Scientist: The target is ribonuclease VapC: MTVIVDAAPLVALGDARDPQHDAILGILEAEAGRLVVPAPVTAEVDHLLRRHGGPQAARRFLEDLVEARFDVPTLSRDEYEMALATHNKYADLDLGLADLSVVVLAYRYRTRRLLTFDDRHFRTVEPLQGGTFSLFPADA

The starting nanobody, numbered sequentially, is: EVQLVESGGGLVQAGGSLRLSCAASGSIFRGNSMGWYRQAPGKQRVVVASITHRGTTNYSNSVKGRFTISRDNAKNTVYLQMNSLKPEDTAVYYCWLRPLLLPRYWGQGTQVTVSS

Every structure and binding effect here is computed, not measured.

In the first step, are valine in place of the binder's Pro99 and alanine in place of Leu101 likely to hurt the interaction?

Colleague: Yes, the predicted loss is large, with no reliable pose. In CDR3, Pro99 only grazes target Arg69, but Leu101 nestles against target Leu10, Leu13, Gly14 and Phe61. Alanine probably underfills that greasy site, though losing proline could also loosen the loop.

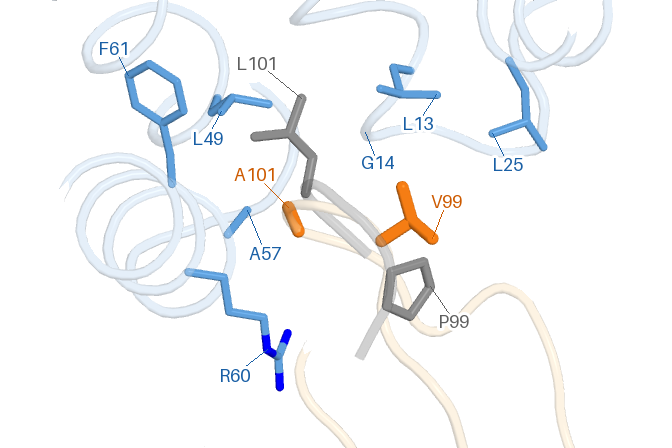
Alanine in place of Leu101 and valine in place of Pro99, near target Leu13 and Phe61, with old side chains gray, new ones orange and target residues blue. In every panel, a dashed line is a polar contact in that particular model; the text follows the consensus of the predictions, so the two can differ.

Scientist: Do serine in place of Phe29 and alanine in place of Ser33, both in CDR1, gain affinity?

Colleague: No, predicted affinity is about unchanged, so the starting design remains the incumbent. Phe29 leans on target Leu28 and Leu35, while serine merely brushes the surface, suggesting the ring is dispensable. Binder position 33 makes little contact either way.

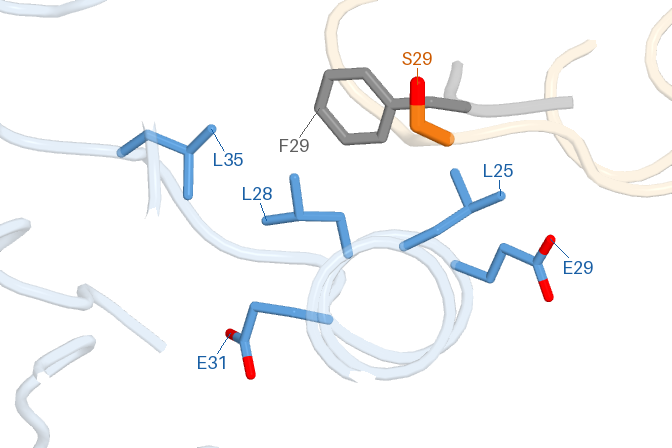
Serine in place of Phe29, near target Leu28 and Leu35.

Scientist: Can asparagine in place of Gly31 and aspartate in place of CDR2's His53 be regarded as beneficial?

Colleague: Yes, the predictions favor them, and both carry forward. Asn31 keeps glycine's backbone hydrogen bond to target Arg69. Asp53 comes lightly against that arginine, where histidine had no steady contact. Opposite charges may help, but neither substitution is isolated.

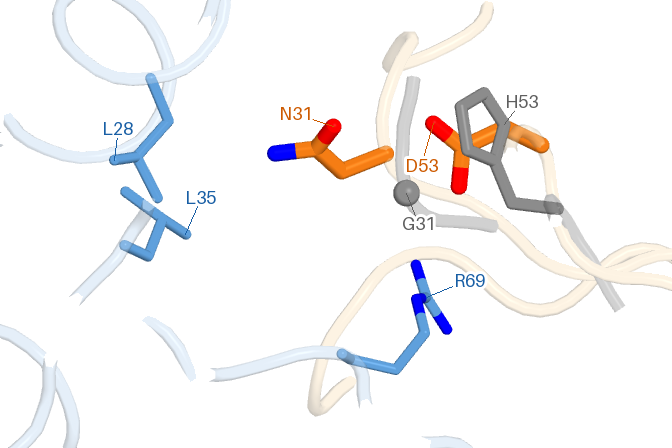
Asparagine in place of Gly31 and aspartate in place of His53, near target Leu28 and Arg69.

Scientist: With glycine in place of Leu101 and isoleucine in place of Leu102, does the binder hold on differently?

Colleague: Yes, its modelled hold is far weaker, and no dependable pose emerges. Glycine strips away the side chain lying against target Leu10, Leu13 and Phe61. Isoleucine may also fit poorly where Leu102 meets target Gly14 and His21.

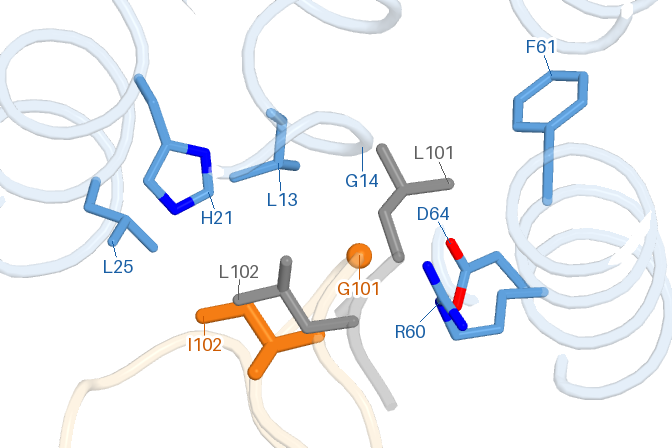
Glycine in place of Leu101 and isoleucine in place of Leu102, near target Leu13, His21 and Phe61.

Scientist: Are lysine in place of Phe29 and asparagine in place of Thr56 likely to hurt?

Colleague: No, they are predicted to help, and join the incumbent. Lys29 trades the ring's contacts for a backbone hydrogen bond to target Glu29, while binder Asn31 gains one to target Leu28's backbone. Asn56 grazes target Glu67 and Ala68, where threonine had no steady partner. CDR1 may simply sit better.

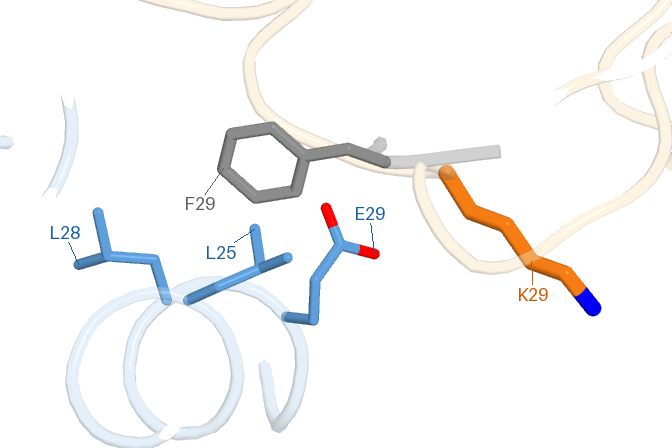
Lysine in place of Phe29, near target Leu25, Leu28 and Glu29.

Scientist: Do lysine in place of Ile28 and tyrosine in place of Arg30 gain affinity?

Colleague: No, they reduce predicted affinity. Lys28 rests on target Glu29, which isoleucine only skimmed. However, Tyr30 keeps just a contact with target Ala32, dropping arginine's hydrogen bonds to Glu29, and binder Lys29 loses its bond too. Those polar links probably matter more.

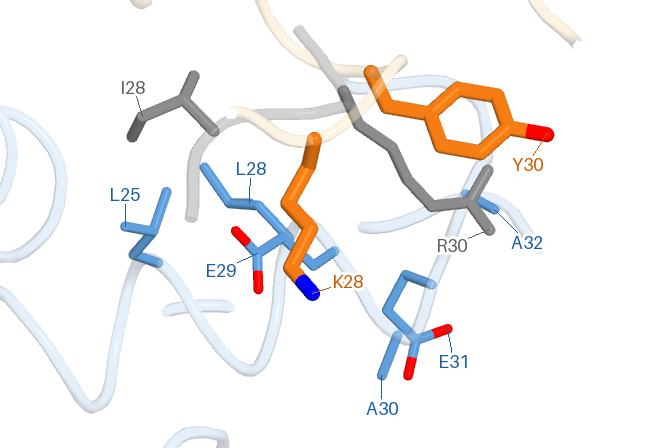
Tyrosine in place of Arg30 and lysine in place of Ile28, near target Glu29 and Ala32.

Scientist: Can asparagine in place of Ser27 and leucine in place of Arg30 be considered beneficial?

Colleague: No, they are modelled as detrimental. Asn27 loses serine's faint contact with target Glu29. Leu30 touches that glutamate, but its side chain cannot hydrogen-bond, and binder Lys29 and Asn31 also lose bonds. New salt bridges to target Glu63 apparently don't compensate.

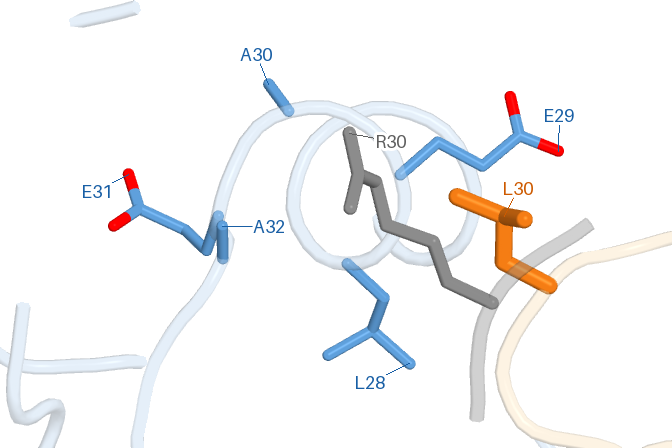
Leucine in place of Arg30, near target Glu29, Glu31 and Ala32.

Scientist: With tyrosine in place of Arg30 and glycine in place of Arg98, does the hold change?

Colleague: Yes, the predicted hold falls sharply, leaving no trustworthy pose. Arg98 in CDR3 forms salt bridges with target Asp64 and Glu67, which glycine cannot. The earlier Tyr30 variant kept a pose, so I suspect position 98.

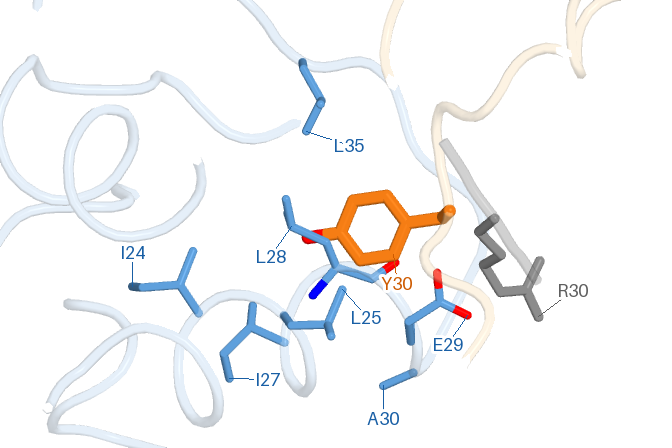
Tyrosine in place of Arg30, overlaid on the earlier design's pose, near target Leu28 and Glu29.

Scientist: Are leucine in place of Ser33 and asparagine in place of Leu102 likely to hurt?

Colleague: Yes, they likely do. Leu33 replaces serine's hydrogen bond to target Glu67 with a nonpolar contact, an awkward match for an acid. Asn102 bonds to target Leu13's backbone but gives up leucine's contacts with target Gly14 and His21. Either could be responsible.

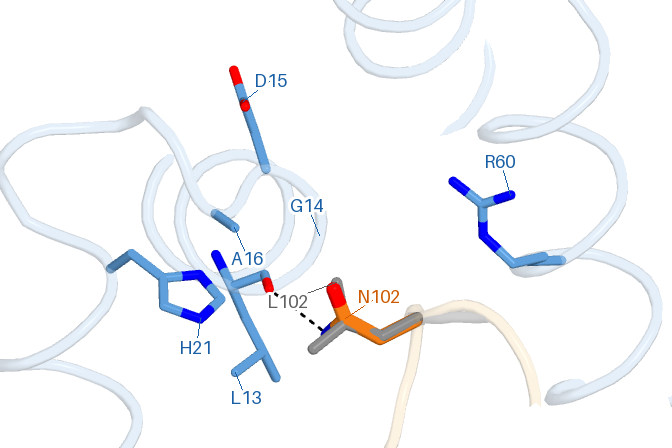
Asparagine in place of Leu102, near target Leu13, Gly14 and His21.

Scientist: Do glutamate in place of Arg98 and phenylalanine in place of Leu101 gain affinity?

Colleague: No, predicted affinity drops steeply, and placement becomes uncertain. Glutamate would face like charges at target Asp64 and Glu67, arginine's former partners. Phenylalanine is greasy, but may be too bulky for leucine's site beside target Phe61.

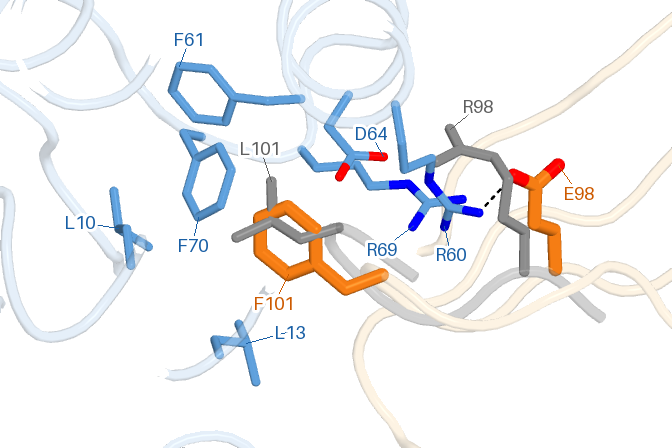
Phenylalanine in place of Leu101 and glutamate in place of Arg98, near target Phe61 and Asp64.

Scientist: Can tyrosine in place of Asp53 and serine in place of Arg98 be regarded as beneficial?

Colleague: No, they are computed to be very detrimental, without a credible pose. Asp53 only skims target Arg69, so the likelier cause is serine, too short and uncharged to replace arginine's salt bridges.

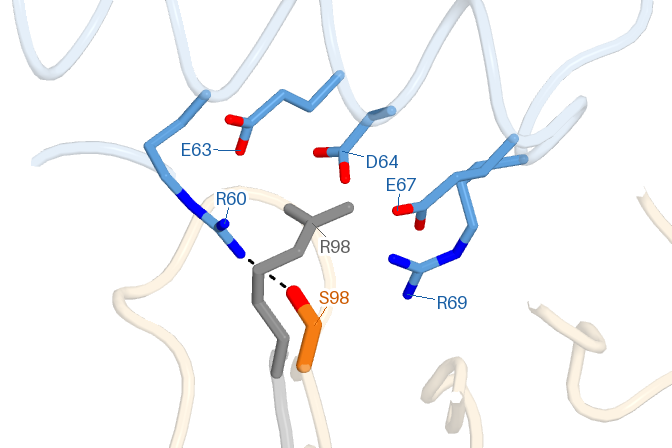
Serine in place of Arg98, near target Asp64, Glu67 and Arg69.

Scientist: With glycine in place of Arg98 and phenylalanine in place of Leu102, does it hold differently?

Colleague: Yes, far more weakly in the prediction, with no settled pose. Arginine's salt bridges are removed again, which may mask whatever a ring does at leucine's spot beside target Gly14 and His21.

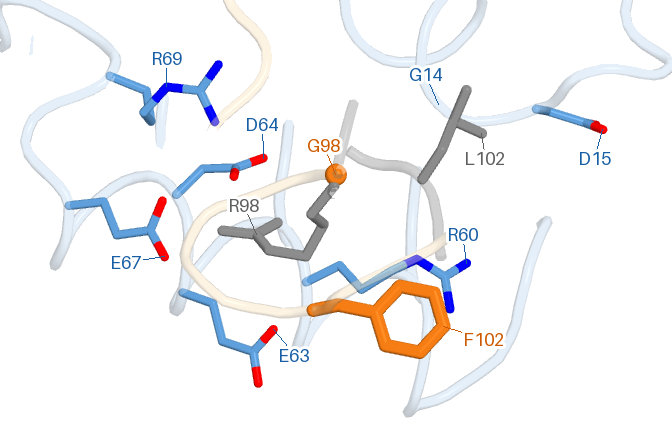
Phenylalanine in place of Leu102 and glycine in place of Arg98, overlaid on the earlier design's pose, near target Gly14, Asp64 and Glu67.

Scientist: Are isoleucine in place of Asn58 and isoleucine in place of Leu100 likely to hurt?

Colleague: No, they should help, by the predictions, and this becomes the incumbent. Ile58 settles against target Val66 and Glu67, where asparagine had no lasting contact. Ile100 retains target Leu13, Arg69 and Phe70 while exchanging Asp64 for Leu28, plausibly a better hydrophobic match. Binder Arg30, Asn31 and Arg54 also gain hydrogen bonds to the target's backbone, so credit is uncertain.

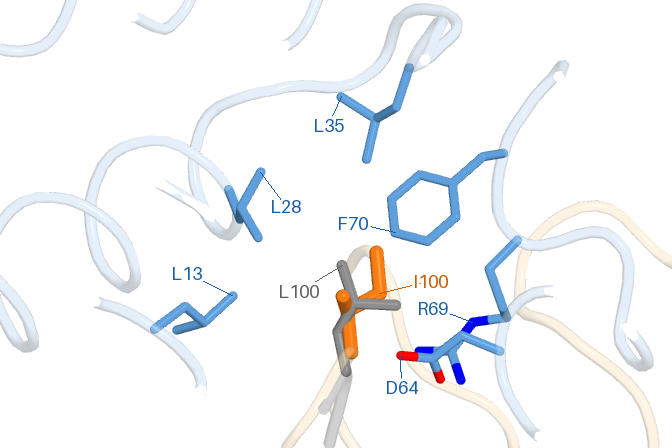
Isoleucine in place of Leu100, near target Leu13, Leu28 and Phe70.

Scientist: Do glycine in place of Ser50 and arginine in place of Leu101 gain affinity?

Colleague: No, expected affinity is much lower, and the pose is unresolved. Ser50 hardly reaches target Glu67. More probably the trouble is arginine, forcing a long, charged side chain among target Leu10, Leu13 and Phe61.

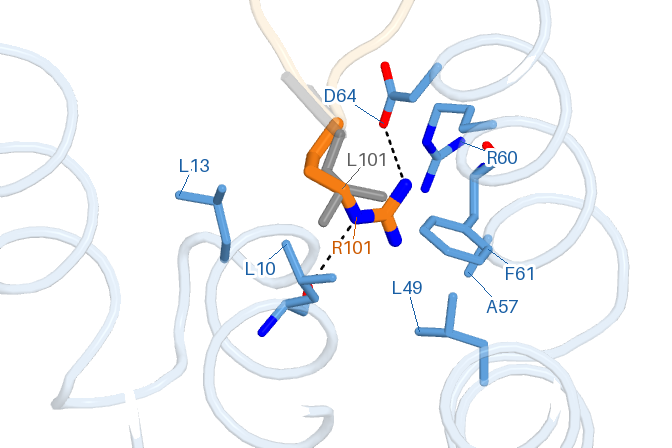
Arginine in place of Leu101, near target Leu10, Leu13 and Phe61.

Scientist: Can aspartate in place of Asn32 and isoleucine in place of Leu102 be considered beneficial?

Colleague: No, the predicted harm is large. Binder position 32 grazes target Arg69 either way, and Ile102 sits closer against target His21 and Leu25 than leucine did. Those contacts don't explain it, though binder Lys29 and Arg30 lose their backbone bonds to target Glu29, suggesting CDR1 shifts.

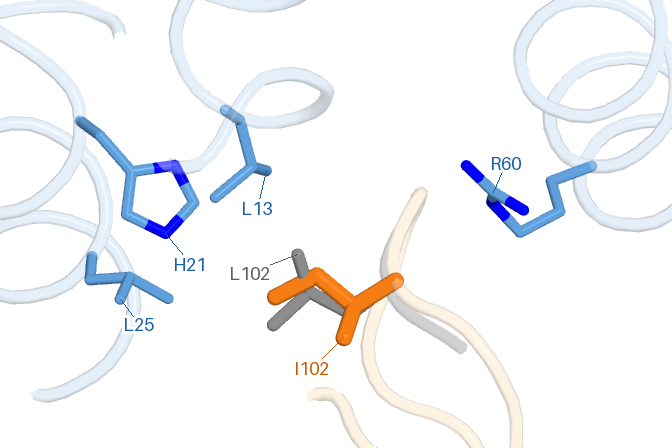
Isoleucine in place of Leu102, near target His21 and Leu25.

Scientist: With alanine in place of Asn56 and glutamine in place of Arg98, does the hold change?

Colleague: Yes, the modelled hold is much weaker. Ala56 loses asparagine's hydrogen bond to target Ala68's backbone. Gln98 hydrogen-bonds to target Glu63 and Arg69, but the salt bridges to Glu63, Asp64 and Glu67 vanish. Neutral polarity seems a poor replacement for charge.

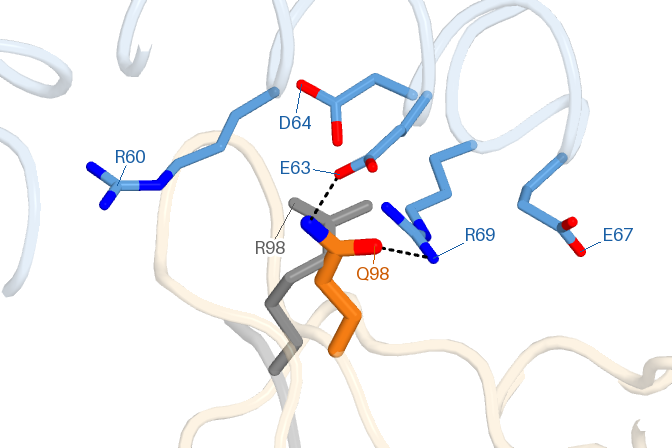
Glutamine in place of Arg98, near target Glu63, Asp64, Glu67 and Arg69.

Scientist: Which design is best overall?

Colleague: The incumbent, carrying Lys29, Asn31, Asp53, Asn56, Ile58 and Ile100. It is predicted to bind far better than the start, with a confidently modelled interface: EVQLVESGGGLVQAGGSLRLSCAASGSIKRNNSMGWYRQAPGKQRVVVASITDRGNTIYSNSVKGRFTISRDNAKNTVYLQMNSLKPEDTAVYYCWLRPILLPRYWGQGTQVTVSS

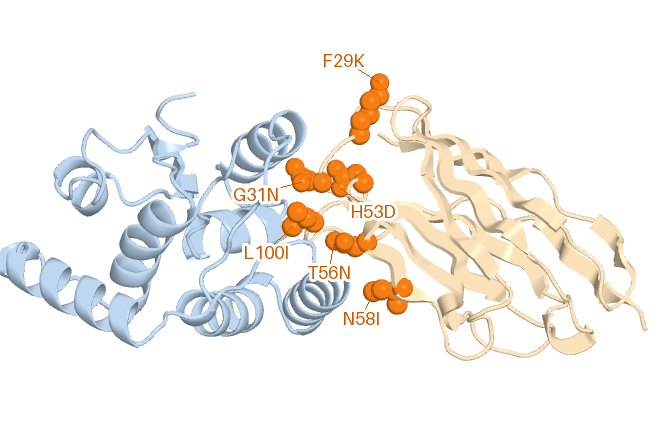
The final complex, target pale blue and binder pale orange, with side chains that differ from the start as orange spheres.

Scientist: What does this target want from a binder?

Colleague: The predictions favor arginine at binder position 98, facing target Glu63, Asp64 and Glu67, and leucine at 101, against target Leu10, Leu13 and Phe61. Isoleucines at binder positions 100 and 58 suit the hydrophobic surfaces around target Phe70 and Val66. Elsewhere they favor hydrogen bonds: binder Lys29, Arg30, Asn31 and Arg54 along target residues 28 to 33, binder Ser33 to target Glu67, and binder Asn56 to target Ala68.

They argue against removing the positive charge at binder position 98, shrinking, enlarging or charging Leu101, replacing Leu102, or putting tyrosine or leucine at 30. Since every step pairs substitutions, these individual preferences remain inferences.